Designing an antibody against a Pseudomonas winged helix-turn-helix protein

A loop phenylalanine, with an arginine beside it, marked the site on the target, a winged helix-turn-helix domain-containing protein from Pseudomonas.

Target sequence: MDSTNQNINTCSTQSASIRSWLEAGKTITAGEALKQFSCFRLAARINDLRAEGMQISSRQIAVTNAQGKKVRVAEYELAKKVSA

Starting antibody Fv: VH: QVQLVQSGAEVKKPGSSVKVSCKASGGTIRNFAISWVRQAPGQGLEWMGWIVSGYEAKNYAQKFQGRVIITADESSNTAYMELNSLKSEDTAVYYCAKLDVIQADEDFFDDDYPGIIWGQGTMVTVSS VL: DIVLTQTPLSLPVSLGDQASISCRSSQSLLDSDGDNYLHWYLQKPGQSPKLLIYKASNRASGVPDRFSGSGSGTDFTLKISRVEAEDLGVYFCSQNLNFATYTFGAGTKLELK

The two are predicted to dock like this:
């Protein structure tokens, strides 16, 4: 990963990448957004996507942070269409 | 408070490489982005890239893609910037800096935006 | 890339003068969180940049009240109400709106007449 990055030059490009990620059925945390999309402010981008009409749910999960400690973070996913 | 101390001035020949170090204290480099910014004599500031070693994330400015390598050694709490294929136009002061707050959803969160910190700079002179 | 245009590039003053420096962005720097991601630095000869104002209008710790920042979106202003000798140097605006890239204005040299 040393010579290549997938740097996204605008907030709209980061949002588009995160939208595609969520639409593929994947979940995302702030650490994953930073690693995958160079996104330092995932919560703000999620708010942008919600304002665009995406139904995104969140929950708290335990993860190992950058310091190697277990912490609780928000995990975002596309809201499921589970009712009938 | 985070402090960033850089390695000393270097004189290099065209075509060679330079590797500048940036040692952090008062904070763990795993937890924040270290950016590299340069300033040619009498000119403005130019961002080169950043690393967040705790997330294995890097980003390089397009101008330096393919020539710059930014790394970190967490055991020594030190970041490095290596610039290859040096030209006279690369003569500049090179700074490392903490310019960002990472908005991670975690118990430890650096939300002090005035925590922007610059290293003292490293002069790199490229001449024949 | 977001281009920051500073005016003037050189600002000659006498001590005690008021000074005003403009930074204009090619794109809005107001994020959906309500903050403008525009910052001001002072750089003295032989020194690293020092943060003065963050997020358009907030003074950094230890910065005297004579410094103030204003503006939103694309147009931003740094004012010094009464210039002192220690204020001489080059002032830069910078932006980190999406945190993926950073740009800086070309600088404004505040110097004695």
């Amino acid at each position: 990963m040393d010579s290549t990055n997938q740097n996204i030059n605008t907030c709209s490009t980061q949002s588009a990448s995160i939208r595609s990620w969520l639409e593929a059925g994947k979940t995302i945390t702030a650490g994953e957004a930073l690693k995958q999309f160079s996104c330092f402010r995932l919560a703000a981008r999620i708010n942008d996507l919600r304002a665009e009409g995406m139904q995104i749910s969140s929950r708290q999960i335990a993860v190992t942070n950058a310091q190697g400690k277990k912490v609780r973070v928000a995990e975002y996913e596309l809201a499921k269409k589970v009712s009938a | 408070q985070v402090q960033l101390v850089q390695s000393g001035a270097e004189v290099k020949k065209p075509g060679s490489s330079v590797k500048v170090s940036c040692k952090a204290s008062g904070g763990t480099i795993r937890n924040f982005a270290i950016s590299w910014v340069r300033q040619a004599p009498g000119q403005g500031l130019e961002w080169m890239g950043w690393i967040v070693s705790g997330y294995e994330a890097k980003n390089y400015a397009q101008k330096f893609q393919g020539r710059v390598i930014i790394t970190a050694d967490e055991s020594s709490n030190t970041a490095y910037m290596e610039l290859n294929s040096l030209k006279s136009e690369d003569t500049a002061v090179y700074y490392c800096a903490k310019l960002d707050v990472i908005q991670a959803d975690e118990d430890f969160f650096d939300d002090d935006y005035p925590g922007i910190i610059w290293g003292q700079g490293t002069m790199v002179t490229v001449s024949s | 890339d977001i281009v920051l245009t500073q005016t003037p590039l050189s600002l000659p003053v006498s001590l005690g003068d008021q000074a005003s420096i403009s930074c204009r962005s090619s794109q809005s720097l107001l994020d959906s969180d309500g903050d403008n991601y525009l910052h001001w630095y002072l750089q003295k000869p032989g020194q690293s940049p020092k943060l003065l104002i963050y997020k358009a209008s907030n003074r950094a710790s230890g910065v005297p009240d004579r410094f103030s920042g204003s503006g939103s979106g694309t147009d931003f202003t740094l004012k010094i109400s009464r210039v002192e000798a220690e204020d001489l140097g080059v002032y830069f605006c910078s932006q980190n709106l999406n945190f993926a890239t950073y740009t800086f204005g070309a600088g404004t040299k505040l110097e004695l007449k």

Every structure and every effect on binding came from computational prediction, not measurement. Numbering ran sequentially along each chain.

At the start, target F40 and L34 lay mostly against heavy-chain residues, including W50. Light-chain D31 and D33 formed salt bridges with target R41, and D31 also reached target R45.

1. With heavy-chain T28→S and A104→P, predicted binding appeared enhanced. The alanine had only grazed target A30, whereas the proline ring rested on target F40, a plausible nonpolar match. Position 28 made no steady contact. The pose shifted, bringing heavy-chain F108 onto target A30 and G31 at the cost of contacts from heavy-chain D100, I102 and Q103. This mutant became the current lead.

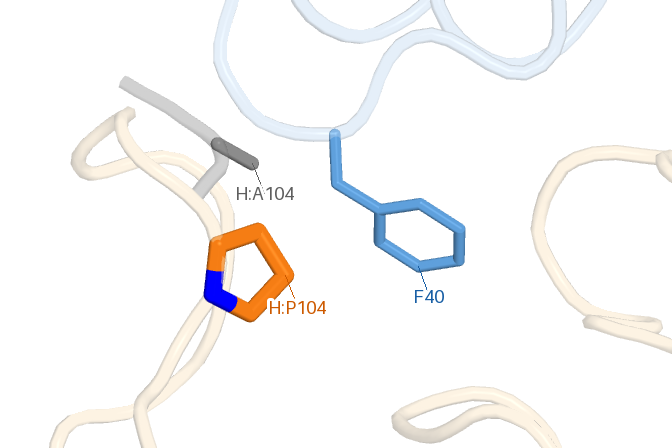
Heavy-chain A104→P, old side chain gray and new orange, beside target F40 in blue, with the old binder laid onto the new pose. The close-ups each come from a single predicted structure, whose polar contacts are dashed; the text counts only contacts that most of the models share.

2. The mutant with heavy-chain V101→I and light-chain F99→G was modelled as an improved binder. Position 101 stayed off the target, and glycine gave up most of the packing on target F40 and R41. However, light-chain S32 gained a hydrogen bond to target R45, and light-chain L97 a backbone one to R41, perhaps because removing the ring made room. Both substitutions were carried forward.

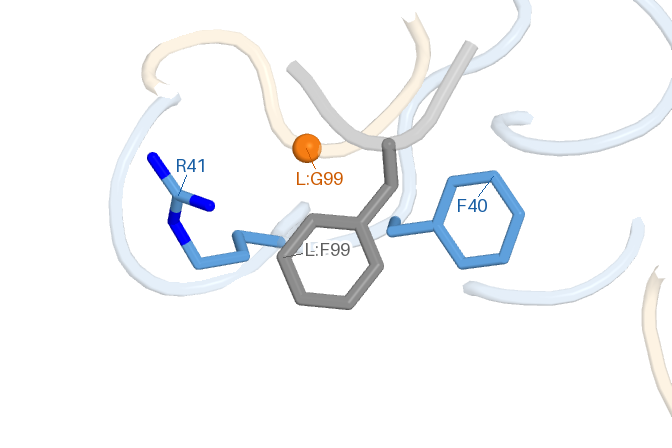
Light-chain F99→G beside target F40 and R41.

3. Heavy-chain E56→D with F108→Q left predicted binding preserved. The shorter acid lost its salt bridge to target K35. Glutamine hydrogen-bonded to the target G31 backbone, while heavy-chain F109 took over the patch of target A30, G31 and L34, possibly compensating. The current lead stayed.

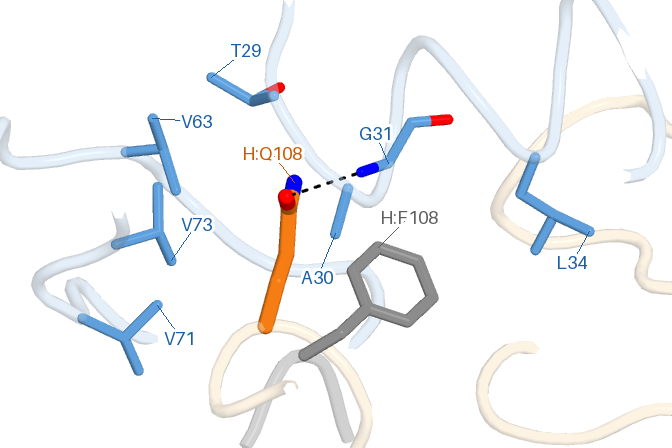
Heavy-chain F108→Q near target A30, G31, L34, V63 and V73.

4. The takeaway for heavy-chain D107→G and F109→T was that computed binding held steady. Both positions only skimmed the target before and after, so there was probably little to lose. Neither substitution was kept.

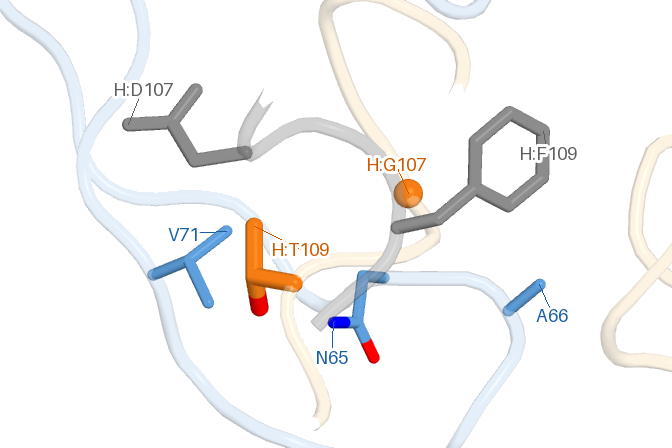
Heavy-chain D107→G and F109→T near target N65, A66 and V71, with the old binder laid onto the new pose.

5. In the presence of heavy-chain F109→V and light-chain G99→K, predicted binding appeared greatly diminished. Position 109 remained peripheral, while the lysine lay against target F40. Bulk and positive charge so near target R41 may have been costly. The pair was dropped.

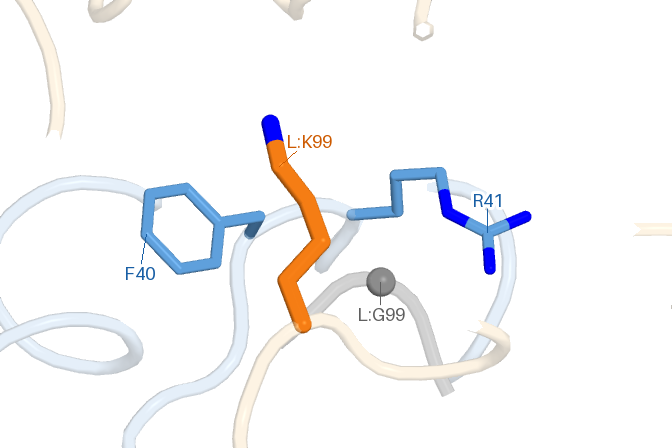
Light-chain G99→K beside target F40 and R41.

6. The mutant with heavy-chain Y113→N and light-chain D33→F was predicted to be a severely compromised binder. Position 113 had no steady contact. Phenylalanine traded the salt bridge with target R41 for packing on target A43, A44 and N47, and light-chain D31 and S32 lost their bonds to target R45. New packing apparently could not replace charge pairing, and the current lead stood.

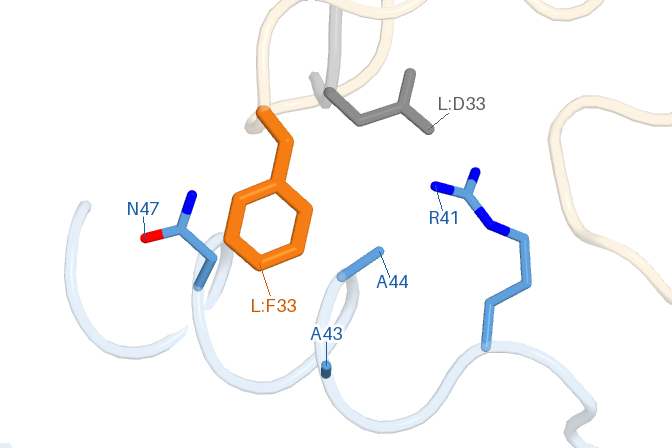
Light-chain D33→F among target R41, A43, A44 and N47.

7. Heavy-chain K58→Y with light-chain D31→Y left expected binding sharply diminished. Position 58 gained a backbone hydrogen bond to target S38, and the light-chain tyrosine hydrogen-bonded to target A44, R45 and D48. Yet the salt bridges of both light-chain D31 and D33 vanished, which probably outweighed these gains. Neither substitution was retained.

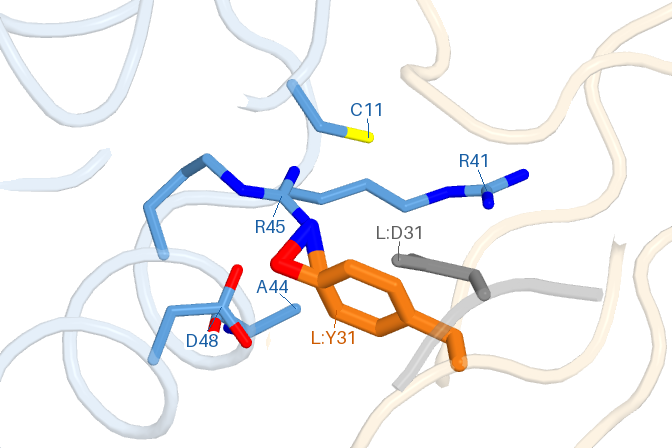
Light-chain D31→Y among target R41, A44, R45 and D48.

8. For heavy-chain Y55→W and A57→Y, the takeaway was that modelled binding deteriorated badly. Tryptophan kept target A66 but left G31 and L34, and position 57 moved from target L34 to S38. Heavy-chain A33, W50 and V52 also lost contacts, suggesting that the combined bulk disturbed the nonpolar fit. The pair was discarded.

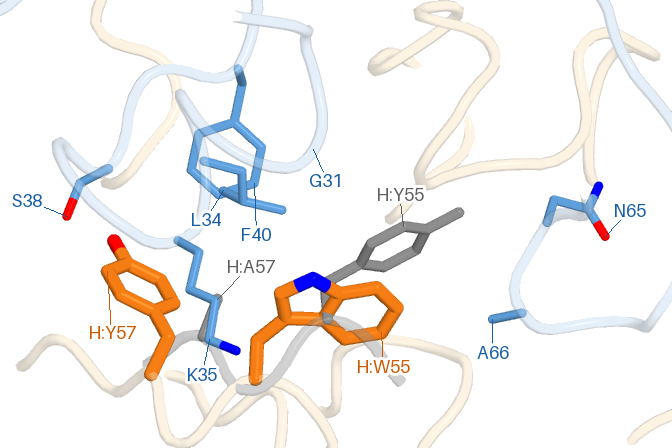
Heavy-chain Y55→W and A57→Y near target G31, L34, S38 and A66.

9. With heavy-chain K58→T and F108→I, predicted binding appeared unaffected. Position 58 still only brushed target S38. Isoleucine retained packing on target A30 and L34, so a smaller nonpolar side chain seemed adequate. The current lead was unchanged.

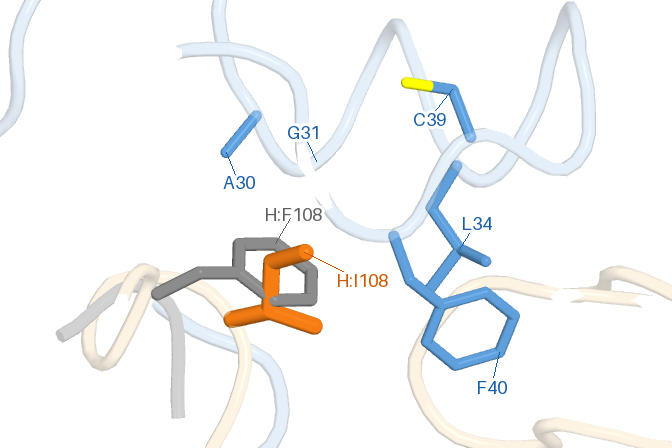
Heavy-chain F108→I near target A30, G31 and L34.

10. The mutant with light-chain L97→W and A100→W was computed to be a heavily compromised binder. Position 97 kept its backbone bond to target R41 and reached target C11, but position 100 lost its packing on target S38 and F40. The light-chain D33 salt bridge also broke. Two tryptophans were probably too much for this space, and neither was kept.

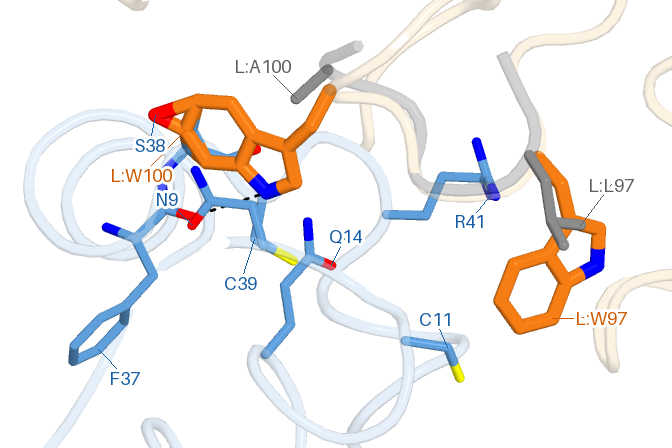
Light-chain L97→W and A100→W near target C11, S38 and R41.

11. Light-chain D31→R with Y37→R left predicted binding greatly diminished. The aspartate had paired with target R41 and R45, and the tyrosine had lain against R41. The mutant could not be placed reliably, so repulsion between arginines was a likely but unconfirmed cause. The current lead remained.

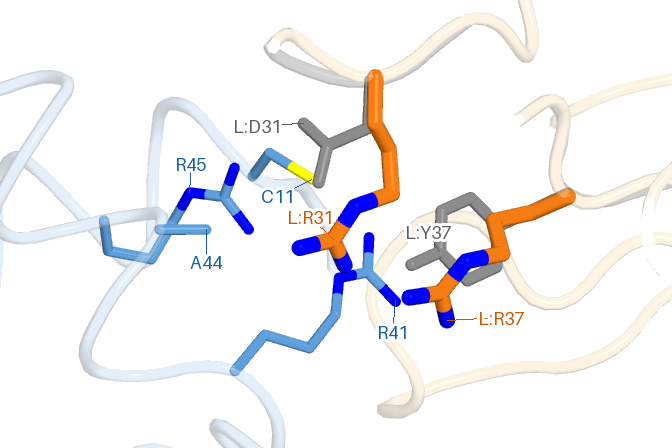
Light-chain D31→R and Y37→R near target R41 and R45, with the mutant laid onto the earlier design's pose.

12. The takeaway for heavy-chain N31→D and light-chain N98→Q was that expected binding deteriorated. The aspartate added a hydrogen bond to target Q67. Glutamine still touched target T10 but lost the hydrogen bonds to target N9 and Q14, perhaps because it was one carbon too long. The pair was set aside.

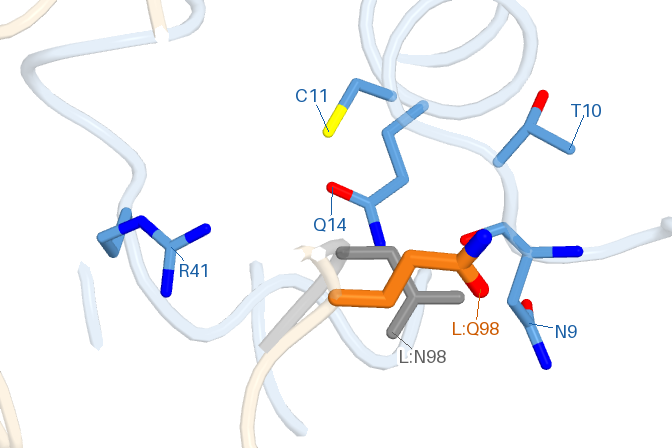
Light-chain N98→Q near target N9, T10 and Q14.

13. In the presence of light-chain D31→Q and L97→E, modelled binding appeared much diminished. Glutamine offered a hydrogen bond to target R45 in place of salt bridges, and position 97 bonded to the target C11 backbone instead of R41. The pose shifted, and light-chain N98 lost target N9. An acid at 97 apparently could not stand in for one at 31, and neither substitution was adopted.

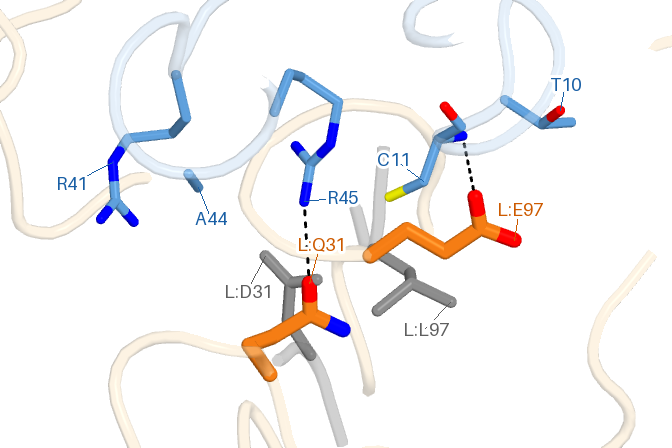
Light-chain D31→Q and L97→E near target C11, R41 and R45.

14. The mutant with heavy-chain K58→S and light-chain G99→F was predicted to be a far poorer binder. Position 58 remained marginal. The restored ring again met target F40 and R41, but the hydrogen bonds gained in mutant 2 disappeared. This supported the inference that bulk here hindered neighbouring contacts, and the current lead kept its glycine.

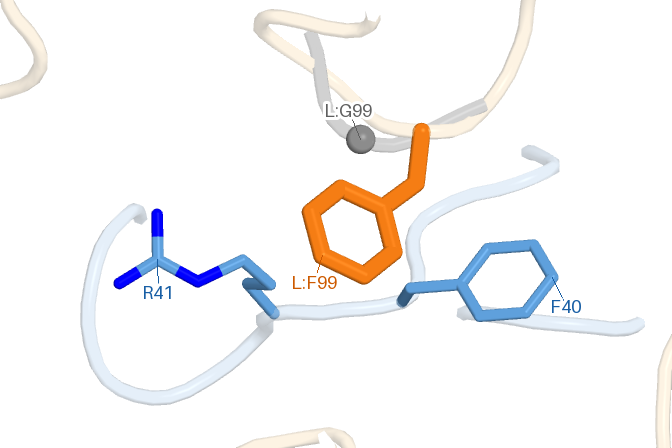
Light-chain G99→F beside target F40 and R41.

15. Light-chain D31→H with Y37→L left computed binding severely diminished. No dependable pose emerged, so the new contacts were unknown. Removing both an acid and an aromatic ring from beside target R41 was a plausible cause. The pair was dropped.

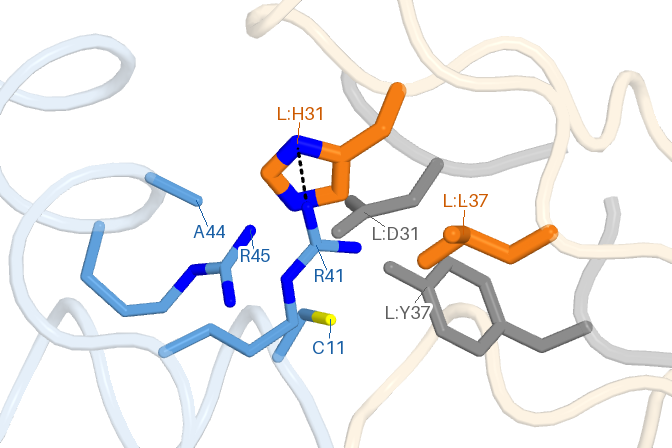
Light-chain D31→H and Y37→L near target R41 and R45.

16. For heavy-chain Y55→W and E106→Y, the takeaway was that predicted binding held steady. This time tryptophan kept target G31, L34 and A66, casting suspicion on heavy-chain A57→Y in mutant 8. Position 106, previously free, settled against target A30, L34 and F40. The contacts did not explain why this brought no gain, and the current lead stayed.

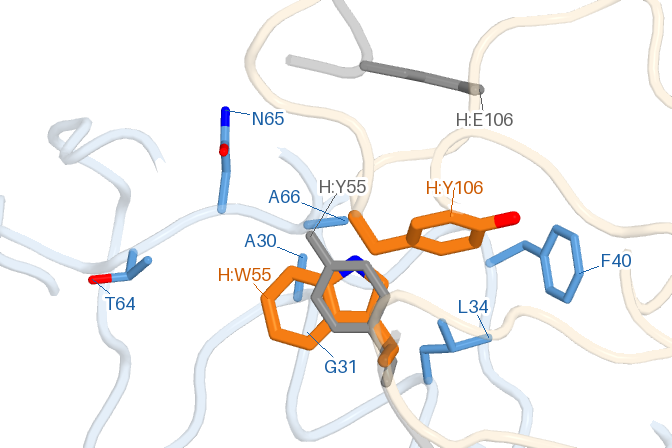
Heavy-chain Y55→W and E106→Y near target A30, G31, L34, F40 and A66.

17. With heavy-chain I102→Y and D110→T, predicted binding appeared enhanced. Position 102 had no steady contact in either form. Threonine exchanged a salt bridge with target K69 for packing and a hydrogen bond with target Q67, whose neutral amide may have suited a small hydroxyl side chain. Heavy-chain N59 also bonded to target S38, and heavy-chain D107 reached target V73. Both substitutions joined the current lead.

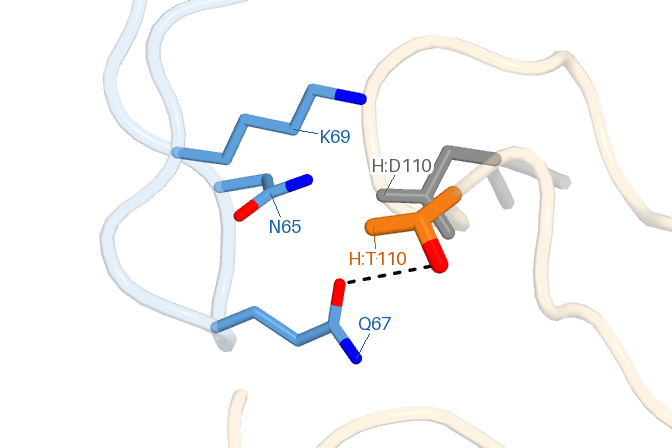
Heavy-chain D110→T near target N65, Q67 and K69.

Mutant 17 was the best design overall, with a confidently modelled interface and far better predicted binding than the start. It carried heavy-chain T28→S, V101→I, I102→Y, A104→P and D110→T, plus light-chain F99→G. These arrived in pairs, so none earned individual credit.

Final sequence: VH: QVQLVQSGAEVKKPGSSVKVSCKASGGSIRNFAISWVRQAPGQGLEWMGWIVSGYEAKNYAQKFQGRVIITADESSNTAYMELNSLKSEDTAVYYCAKLDIYQPDEDFFTDDYPGIIWGQGTMVTVSS VL: DIVLTQTPLSLPVSLGDQASISCRSSQSLLDSDGDNYLHWYLQKPGQSPKLLIYKASNRASGVPDRFSGSGSGTDFTLKISRVEAEDLGVYFCSQNLNGATYTFGAGTKLELK

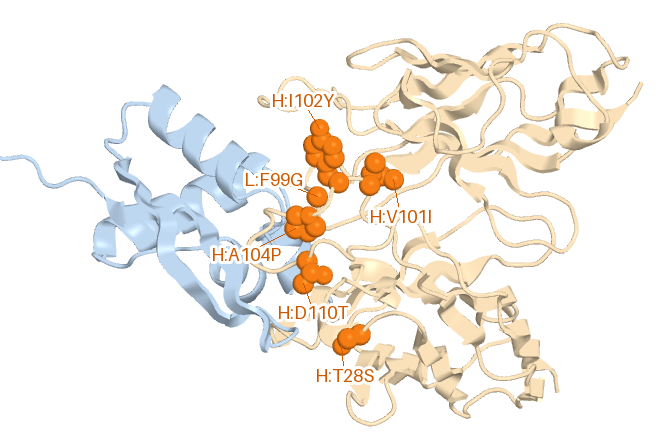
The whole final complex, target pale blue and binder pale orange, with side chains that differ from the start as orange spheres.

Around target R41 and R45, the predictions favored aspartates at light-chain 31 and 33, supported by light-chain S32, Y37 and L97. Nearby they favored asparagine at light-chain 98 for hydrogen bonding, and very small residues at light-chain 99 and 100. Over target L34 and F40, they favored a close nonpolar surface from heavy-chain A33, W50, V52, A57 and P104, with an aromatic at heavy-chain 55. Polar heavy-chain N31 and T110 met target Q67, while heavy-chain 106 to 109 tolerated variety. The changes to avoid, on these predictions, were replacing either light-chain aspartate, lengthening light-chain 98, and adding bulk at light-chain 99 or 100 or at heavy-chain 57.